# A Nanobody Against the Helical Face of a vWA Domain

The target was a vWA domain-containing protein from an unclassified Clostridium; the sequence used may be only one domain of it. Domains of this family commonly take part in protein–protein contacts.

The chemical problem was a mixed surface. The site was mostly helical, with a strand and a loop at its edge. A tryptophan and a few aliphatic side chains offered greasy area, but lysines, an aspartate, asparagines and a serine lay close among them. A binder therefore had to bury apolar groups while still answering charges and polar groups.

The binder was a nanobody, which meets its target mainly through three loops, CDR1 to CDR3. Numbering below runs straight along each chain as shown, not by an antibody scheme.

Target sequence: MENKILHFIWMLDCSGSMTGEKIQSLNYAIRNALPGIIDIAEKNKDIEIFMRIIKFSDGAQWLTEKPVELDKFIWSDLQTGGITDLGAALDMVNEELSKLDKKTNLPPVIILVTDGQPTDNYEEGLRKLLSSEIGSQSVRIAIAIGEDVDNDILEDFIGNNDEKPLQAGNSDSLINLIKWSSINAVDKSFQQVKEYSCDDDEIW

Starting binder sequence: QVQLVESGGGLVQPGGRLRLSCAASGFTSNIILMQWYRQSPGTERELVAAISDNGNFIDYGDSVKGRFTISRDNAKTTVYLEMNSLKPEDTATYYCSAYTPSGEYWGRGTQVTVSS

Modelled complex:
């Protein structure tokens, strides 16, 4: 069997309210989360991890033109401005997930980080994500920065009664949560494959 | 009631050692991270150490790396901070923190004083 592929997707709020300590802490946190992800990849050499980054503010934009192999990925610090067009980001993520082959791909990891409420129509994109073949299998984590986030939207994004949005009340919490969640999400993607493989005690 | 109770603080000579404990009780949500912070008068609170619920994530502040060790007791929801090679600069109030999806909770703190 050929190597499996794990797509690790960051969905990052770069709206104007993120200006200052929030965006600085986010940039720092992601730079410092990468070593943990690299360490996991080195321990699981039959899996290739690809990084993607989409920012959203006035519309959404892939900061990675294509999926980037983890060992070639270079982080560039985000700038802030504008509004919070989460719906645009969801539409673009759904489009890229629809291209993935379930036979060669582990459940993708999608980490959403936001400090506010969506400014556009996000409901259709969210519904598609949760009901699509690949999207419904994804490991989804939501991190709320500050107190102005609509937790119902983030709970819907997670789509799972056992998990809640992670609240970052300060810079240290945000940094720790991003670092922890990156490792945890990859582990969960691996566990979903393990549980499926172990269901069937097939001897032939 | 959610409760975090720190213990183990005190006065110690430079080069000495202490063990802090933080006992968590009354939590209805999973505790994702247990953390130690410290604060000296006139300074900002700083992260000392963090450990996840399954122990697979551990982090330390730069100033204590190699001297302090965080650990947890899986049976009792208790987190420990072993502090070795203590310096006067380690003098601070040490706070235990528990992070859950519903919020971040703090203990009252325990004083550690390193003085000859």
């Amino acid at each position: 069997m050929e190597n499996k592929i794990l797509h690790f997707i960051w969905m990052l709020d770069c709206s104007g309210s993120m200006t200052g300590e929030k965006i600085q802490s986010l940039n720092y946190a992601i730079r410092n989360a990468l070593p943990g992800i690299i360490d996991i990849a080195e321990k699981n050499k039959d899996i290739e991890i690809f990084m993607r980054i989409i920012k959203f503010s006035d519309g959404a934009q892939w900061l990675t033109e294509k999926p980037v192999e983890l060992d070639k990925f270079i982080w560039s610090d985000l700038q802030t401005g504008g509004i919070t067009d989460l719906g645009a980001a969801l539409d673009m993520v759904n489009e890229e997930l629809s291209k993935l082959d379930k036979k060669t791909n582990l459940p993708p990891v999608i980490i959403l980080v936001t400090d506010g409420q969506p400014t556009d129509n996000y409901e259709e994109g969210l519904r598609k994500l949760l009901s699509s073949e690949i999207g419904s299998q994804s490991v989804r984590i939501a991190i709320a920065i500050g107190e102005d986030v609509d937790n119902d939207i983030l709970e819907d994004f997670i789509g799972n009664n056992d998990e809640k949005p992670l609240q970052a009340g300060n810079s240290d919490s945000l940094i720790n949560l991003i670092k922890w969640s990156s490792i945890n999400a990859v582990d969960k993607s691996f566990q979903q494959v393990k549980e499926y493989s172990c269901d069937d005690d097939e001897i032939w | 009631q959610v409760q975090l109770v720190e213990s183990g603080g005190g006065l110690v000579q430079p080069g000495g050692r202490l063990r802090l404990s933080c006992a968590a009780s009354g939590f209805t949500s999973n505790i994702i991270l247990m953390q130690w912070y410290r604060q000296s008068p006139g300074t900002e609170r700083e992260l000392v150490a963090a450990i996840s619920d399954n122990g697979n994530f551990i982090d330390y502040g730069d100033s204590v790396k190699g001297r302090f060790t965080i650990s947890r007791d899986n049976a009792k929801t208790t987190v420990y901070l072993e502090m070795n090679s203590l310096k006067p600069e380690d003098t601070a109030t040490y706070y235990c923190s528990a992070y859950t999806p519903s919020g971040e909770y703090w203990g009252r703190g325990t004083q550690v004083t390193v003085s000859s």

On the target, the key residues were Trp180, Ile40 and Ile183 (apolar), Lys43, Lys179 and Asp187 (charged), Ser173, Asn176 and Asn184 (polar), and the edge residues Leu166 and Gln167. Every gain, loss or lack of change described here, like every structure, was computed and not measured. Each candidate was compared with the baseline, meaning the best design so far.

## Phenylalanine 57 to valine

The first candidate changed one CDR2 residue of the starting design, phenylalanine 57 to valine. The model could not place the starting binder reliably, so what Phe57 touched could not be read.

I'd call phenylalanine 57 to valine a predicted winner for binding the target. Val57 was modelled against the target's Ile40, Trp180 and Ile183, an apolar cluster. A compact aliphatic side chain probably suited that patch better than a large aromatic ring. The substitution was kept, and this design became the baseline.

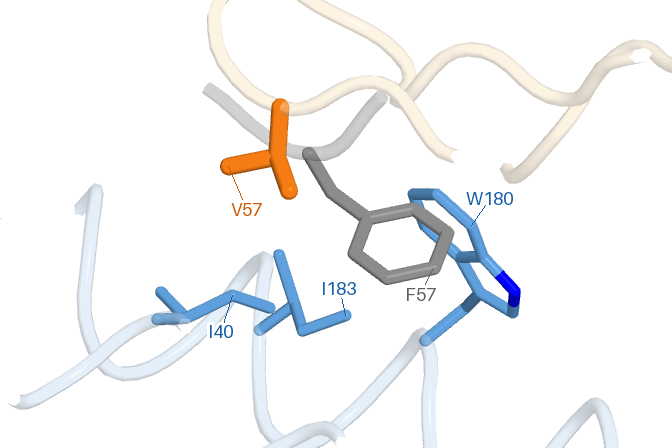
Close-up of phenylalanine 57 to valine, with the old side chain in gray, the new one in orange and the target's Ile40, Trp180 and Ile183 in blue; the old binder is laid onto the new pose. Here and below, any dashes link polar atoms that lie close in one sampled model; some don't hold up in repeat predictions, and the text doesn't count them.

## Isoleucine 51 to alanine with serine 52 to threonine

Two neighboring CDR2 residues changed together: isoleucine 51 to alanine and serine 52 to threonine. In the baseline, Ile51 only grazed the target's Trp180, while Ser52 sat firmly against it.

It is this pair whose consequences for binding are reported here: predicted binding worsened by a large margin. The model no longer gave a trustworthy placement, so no new contacts could be read. That is a loss of confidence, not proof that the residues touched nothing. Both changes altered side-chain size near Trp180, which may have disturbed the fit, but the pair could not say which mattered more. The baseline stood.

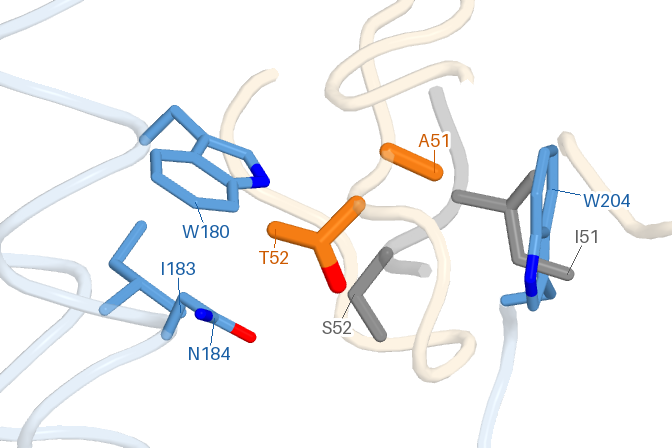
Close-up of serine 52 to threonine and isoleucine 51 to alanine, with the target's Trp180, Ile183, Asn184 and Trp204.

## Aspartate 53 to glutamate with tyrosine 99 to lysine

This candidate joined a CDR2 substitution, aspartate 53 to glutamate, to a CDR3 one, tyrosine 99 to lysine. Asp53 made slight contact with the target's Asn184. Tyr99 lay against Ser173 and Asn176 and hydrogen-bonded to Asn176.

The two substitutions in the binder, when compared with the baseline, produced much looser predicted binding. No dependable pose emerged. The first kept the negative charge and lengthened the side chain; the second replaced an aromatic ring with a positive charge. The larger chemical change was at 99, but the blame could not be assigned from this candidate. Neither substitution was kept.

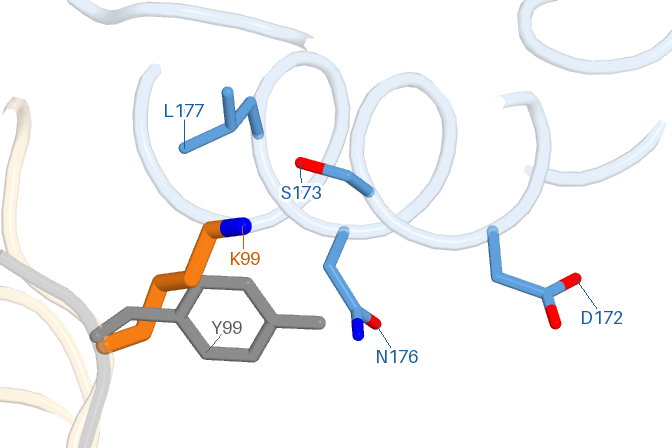
Close-up of tyrosine 99 to lysine, with the target's Asp172, Ser173, Asn176 and Leu177; the variant is laid onto the earlier design's pose.

## Aspartate 59 to serine

Asp59, in CDR2, formed a salt bridge with the target's Lys179 and also lay against Trp180. The substitution was aspartate 59 to serine.

From what the model says, aspartate 59 to serine likely diminishes binding, and by a large amount. The complex could not be placed with confidence. Serine is neutral, so it cannot form a salt bridge with Lys179, and losing that charge pairing was the likely cause. Asp59 stayed in the baseline.

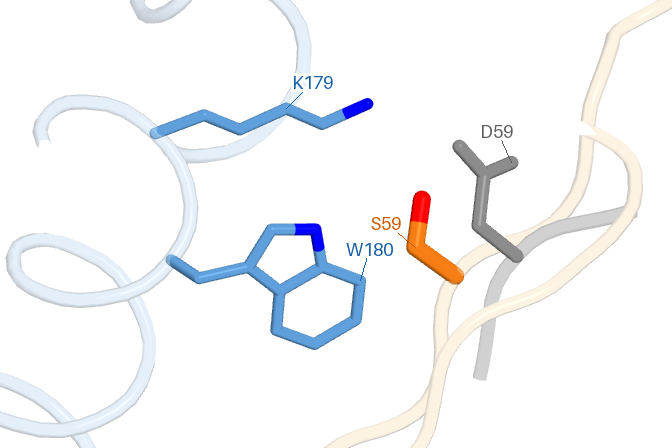
Close-up of aspartate 59 to serine, with the target's Lys179 and Trp180.

## Leucine 33 to isoleucine with tyrosine 99 to lysine

Here a CDR1 substitution, leucine 33 to isoleucine, was combined with tyrosine 99 to lysine. Leu33 packed against the target's Asn176 and Trp180; Tyr99 had the Ser173 and Asn176 contacts already described.

It is binding to the target that was assessed for this double variant; by prediction, it bound far less strongly than the baseline. Once more the pose was unreliable. Leucine and isoleucine are equally greasy and differ only in shape, whereas lysine brings a new charge. Lysine 99 had now appeared in two poor candidates, each time with a partner, so suspicion was reasonable but unproven. The baseline was unchanged.

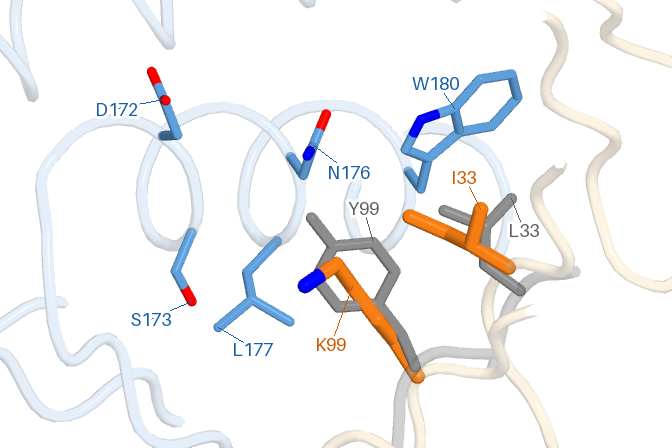
Close-up of tyrosine 99 to lysine and leucine 33 to isoleucine, with the target's Asp172, Ser173, Asn176, Leu177 and Trp180.

## Serine 52 to threonine

This candidate tested serine 52 to threonine alone. Ser52 lay against the target's Trp180.

I'd call serine 52 to threonine a loser for binding the target, as far as the prediction goes. The model again lost its confident placement. Threonine keeps the hydroxyl but adds a methyl group, which may have crowded the contact with Trp180. The drop was smaller than for the earlier pair, so alanine 51 may have added harm of its own. Ser52 was retained.

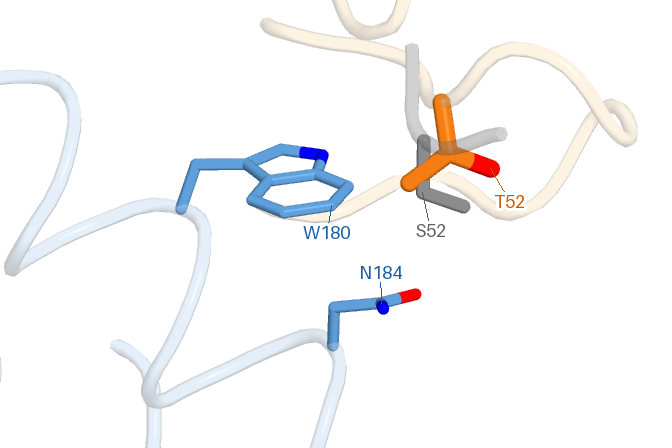
Close-up of serine 52 to threonine, with the target's Trp180 and Asn184.

## Tyrosine 99 to lysine

Now tyrosine 99 to lysine stood by itself. The old residue packed on the target's Ser173 and Asn176, with a hydrogen bond to Asn176.

It is tyrosine 99 to lysine whose consequences for binding are reported here: predicted binding worsened greatly. With no reliable pose, there were no new contacts to describe. This isolated the substitution and showed that it was enough for a large predicted loss, though its earlier partners might also have done harm. A positive charge probably did not suit this spot. Tyr99 remained.

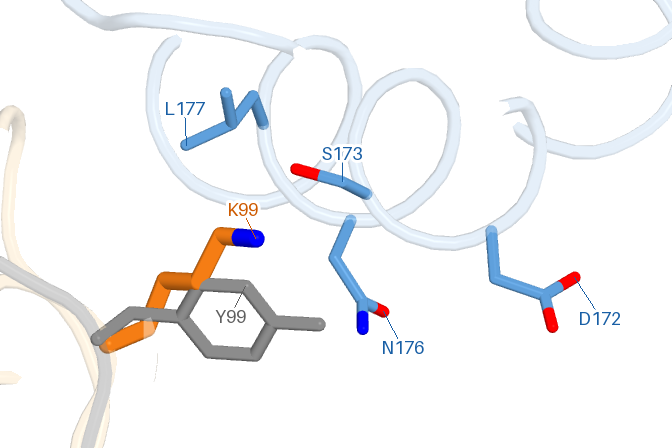
Close-up of tyrosine 99 to lysine, with the target's Asp172, Ser173, Asn176 and Leu177; the variant is laid onto the earlier design's pose.

## Asparagine 54 to tyrosine

Asn54, in CDR2, hydrogen-bonded to the target's Asp187. The substitution was asparagine 54 to tyrosine.

Asparagine 54 to tyrosine in the binder, when compared with the baseline, produced looser binding in the model. The candidate could not be placed confidently. Tyrosine is much bulkier than asparagine, and may not have fitted where the smaller polar group had met Asp187. Asn54 was kept.

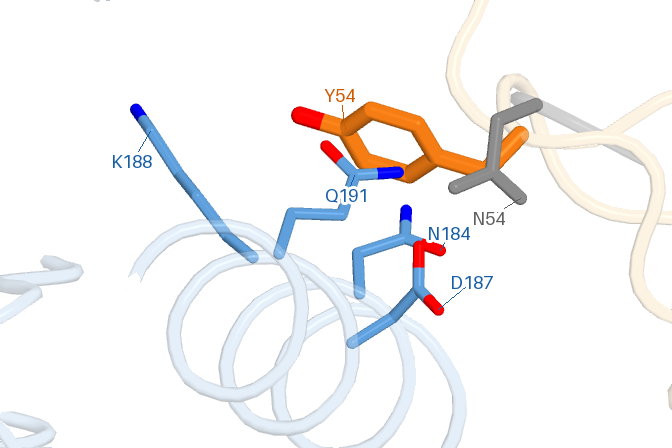
Close-up of asparagine 54 to tyrosine, with the target's Asn184, Asp187, Lys188 and Gln191; the variant is laid onto the earlier design's pose.

## Tyrosine 99 to glutamine

Position 99 was revisited with a neutral polar side chain, tyrosine 99 to glutamine. Tyr99 still held its contacts with the target's Ser173 and Asn176.

From what the model says, tyrosine 99 to glutamine likely has almost no effect on binding. Gln99 packed on Leu177 in place of the old contacts. One modest set of contacts seems to have been exchanged for another. Since it gained nothing, the substitution was not carried forward.

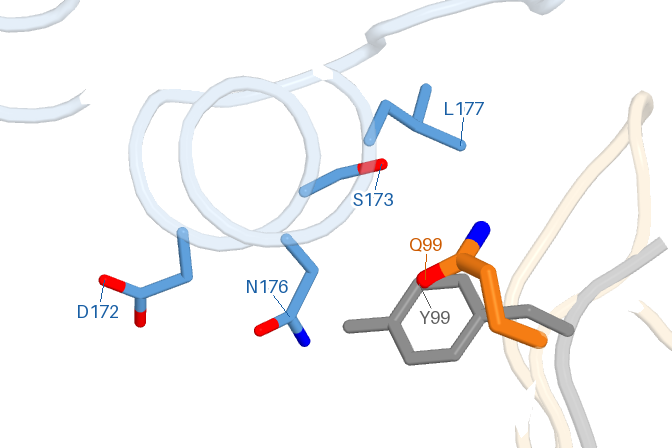
Close-up of tyrosine 99 to glutamine, with the target's Asp172, Ser173, Asn176 and Leu177.

## Tyrosine 99 to glutamate

The next candidate made the change tyrosine 99 to glutamate, again replacing the ring that sat on the target's Ser173 and Asn176 and hydrogen-bonded to Asn176.

It is binding to the target that was assessed for the glutamate 99 variant; the variant was predicted to bind more strongly than the baseline. Glu99 kept the packing on Ser173 and Asn176 and hydrogen-bonded to Ser173. Glutamine is almost the same size but neutral, and had only held level, so the negative charge probably helped. Glu99 joined Val57 in the new baseline.

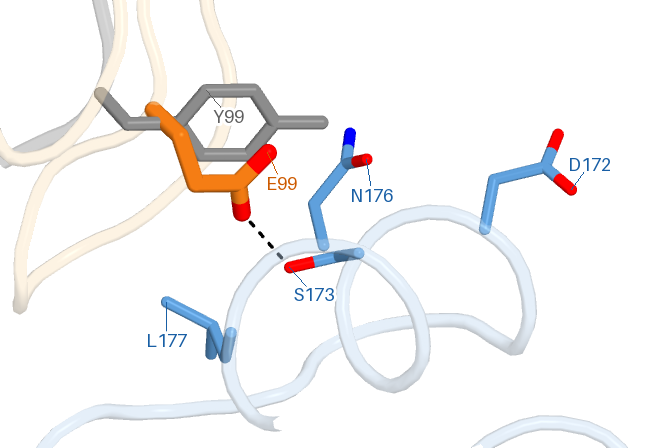
Close-up of tyrosine 99 to glutamate, with the target's Asp172, Ser173, Asn176 and Leu177.

## Leucine 33 to valine

In CDR1, leucine 33 to valine shortened the side chain that packed on the target's Asn176 and Trp180.

I'd call leucine 33 to valine a strong predicted winner for binding the target. Val33 itself touched less, keeping Trp180 but losing Asn176. The gains came from its neighbors: the binder's Ile32 now packed on Trp180, Asp53 on Asn184 and Asn56 on Asp187. A smaller residue may have let the surrounding loops settle closer. Val33 was carried forward.

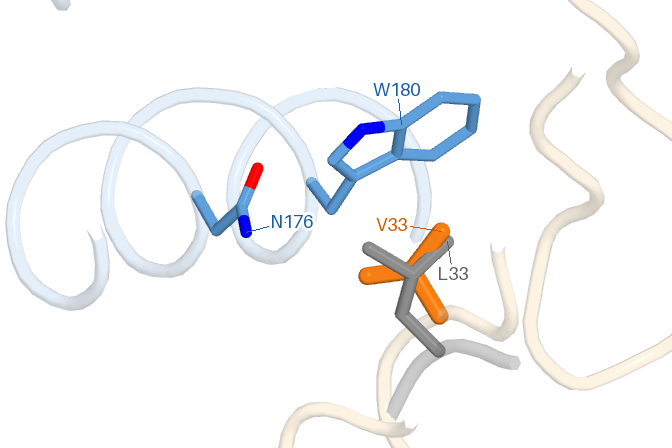
Close-up of leucine 33 to valine, with the target's Asn176 and Trp180.

## Aspartate 53 to leucine with proline 101 to asparagine

This candidate paired aspartate 53 to leucine in CDR2 with proline 101 to asparagine in CDR3. Asp53 hydrogen-bonded to the target's Asn184 and packed on it. Pro101 packed on Leu166, and its backbone hydrogen-bonded to the backbone of Gln167.

It is this pair whose consequences for binding are reported here: predicted binding worsened sharply. Leu53 merely brushed Asn184, whereas Asn101 kept both old contacts and added packing on Lys164. Leucine cannot hydrogen-bond through its side chain, so the change at 53 was the likelier culprit, though the two were not separated. Both were dropped.

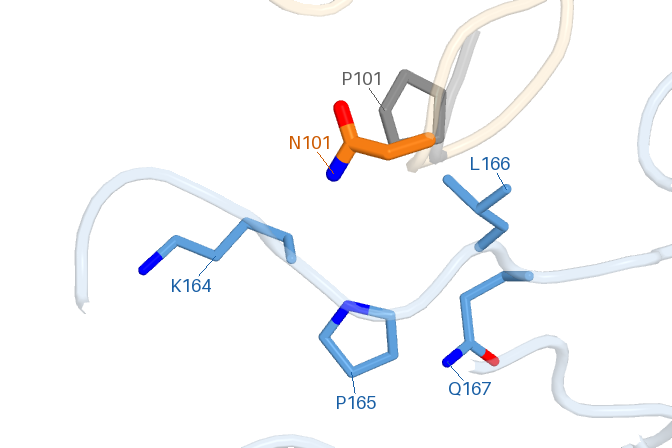
Close-up of proline 101 to asparagine, with the target's Lys164, Pro165, Leu166 and Gln167.

## Isoleucine 58 to methionine with glutamate 104 to glutamine

Two peripheral residues changed together: isoleucine 58 to methionine in CDR2 and glutamate 104 to glutamine in CDR3. Ile58 had no steady contact with the target, and Glu104 only skimmed Asn170 and Ser173.

Together, the two substitutions in the binder, when compared with the baseline, produced tighter predicted binding. Met58 just reached Trp180, and Gln104 lightly touched Ser173 and Asn176. Elsewhere, Val33 regained packing on Asn176, and the backbone of Asn56 hydrogen-bonded to Lys43. These contacts fit the gain but do not show which substitution brought it about. Both were carried forward.

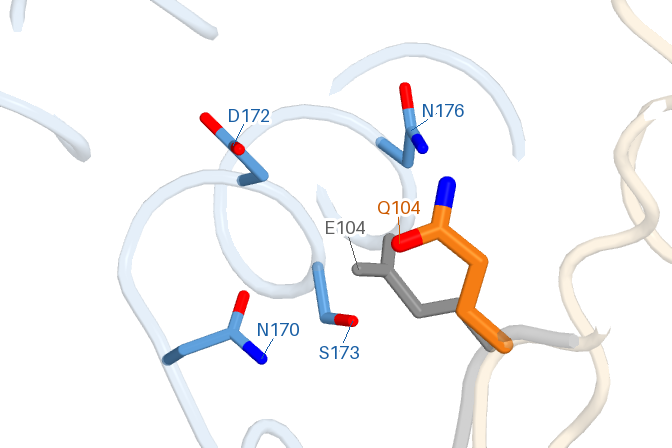
Close-up of glutamate 104 to glutamine, with the target's Asn170, Asp172, Ser173 and Asn176.

## Alanine 50 to threonine

Ala50, in CDR2, packed on the target's Trp180. The substitution was alanine 50 to threonine.

From what the model says, alanine 50 to threonine likely diminishes binding. Thr50 still packed on Trp180, but contacts disappeared around it: Ile32 with Leu166, Val33 with Asn176, and the backbone hydrogen bond from Asn56 to Lys43. The bulkier side chain may have shifted its neighbors. Ala50 stayed.

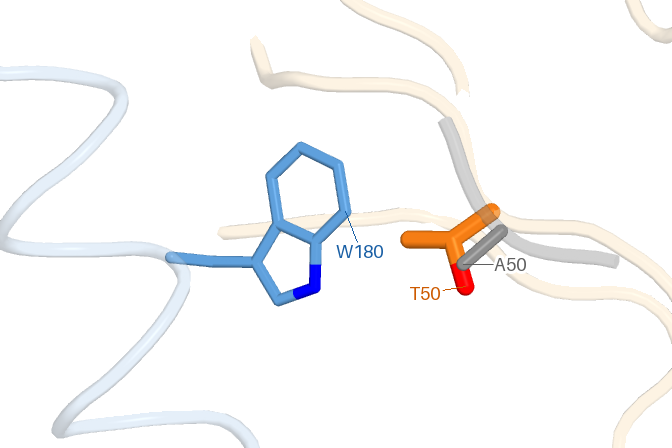
Close-up of alanine 50 to threonine, with the target's Trp180.

## Proline 101 to glycine

Proline 101 to glycine removed the side chain that packed on the target's Leu166, at a position whose backbone also hydrogen-bonded to that of Gln167.

It is binding to the target that was assessed for the glycine 101 variant; the variant was predicted to bind about as strongly as the baseline. The packing went, but the backbone hydrogen bond remained. That bond does not depend on the side chain, which may be why so little changed. Pro101 was kept.

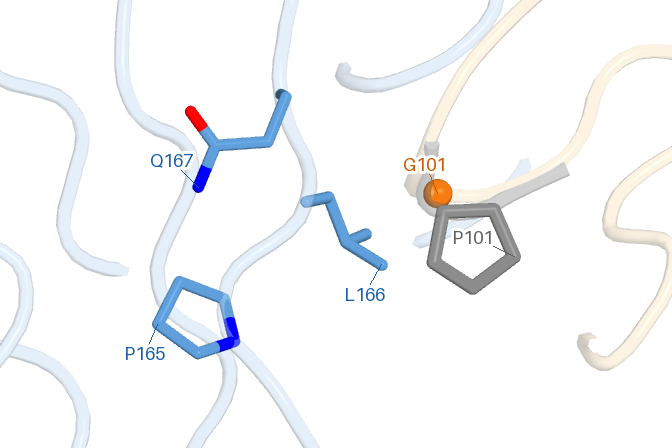
Close-up of proline 101 to glycine, with the target's Pro165, Leu166 and Gln167.

## Asparagine 54 to histidine

The last candidate tested asparagine 54 to histidine, at the position that hydrogen-bonded to the target's Asp187.

I'd call asparagine 54 to histidine roughly neutral for binding the target, on the model's estimate. His54 kept the bond to Asp187 and added one to Gln191. Meanwhile the binder's Asp53 now lay near Asp187, and two like charges repel, which may have offset the gain. Asn54 stayed.

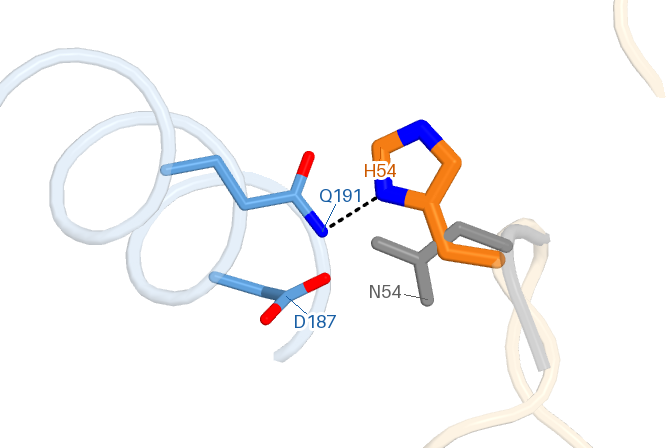
Close-up of asparagine 54 to histidine, with the target's Asp187 and Gln191.

## The final design

The best design was therefore the baseline set by the methionine 58 and glutamine 104 pair. It carried five substitutions: Val33, Val57, Met58, Glu99 and Gln104. It was predicted to bind far better than the starting design, and its modelled interface was a confident one.

Final binder sequence: QVQLVESGGGLVQPGGRLRLSCAASGFTSNIIVMQWYRQSPGTERELVAAISDNGNVMDYGDSVKGRFTISRDNAKTTVYLEMNSLKPEDTATYYCSAETPSGQYWGRGTQVTVSS

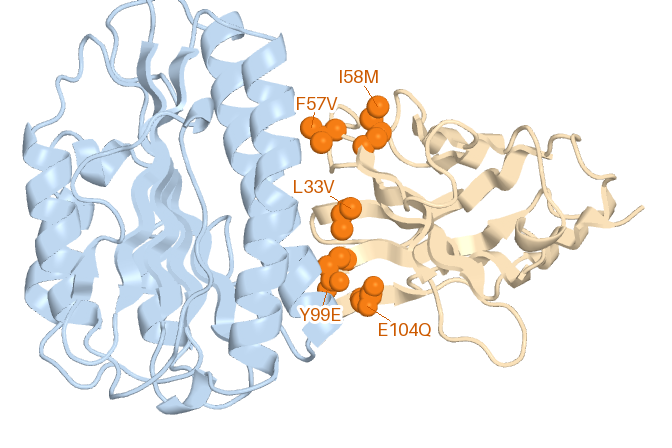
The whole final complex, with the target in pale blue, the binder in pale orange and the side chains that differ from the start as orange spheres.

## What this target wants from a binder

The predictions favor a compact, mostly apolar center around the target's Trp180. Valine did well at 33 and 57, where it packed on Trp180 together with Asn176 or with Ile40 and Ile183. Small residues were favored beside them: Ala50 and Ser52 both lost ground when changed to threonine. Ile32 also packed on Trp180 and Leu166, but was never varied.

Around that center, the predictions favor polar and acidic groups matched to their partners. Asp59 should keep its negative charge opposite Lys179. Position 99 favored glutamate near Ser173 and Asn176, tolerated tyrosine or glutamine less favorably, and fared badly with lysine. Position 54 wants a side chain that can reach Asp187 without tyrosine's bulk; asparagine and histidine came out about level. Asp53 is probably best kept for its hydrogen bond to Asn184, though both of its replacements were tested only alongside other changes. Gln35 and Asn56 also made hydrogen bonds, to Asn176 and Asp187 respectively, but neither was tested.

At 101, the backbone contact with Gln167 seems to matter more than the side chain, since glycine held level. The benefit of Met58 and Gln104 belongs to the pair until each is tried alone. What to avoid, on these predictions, is added bulk against Trp180, a positive charge at 99, and the loss of the acidic group at 59.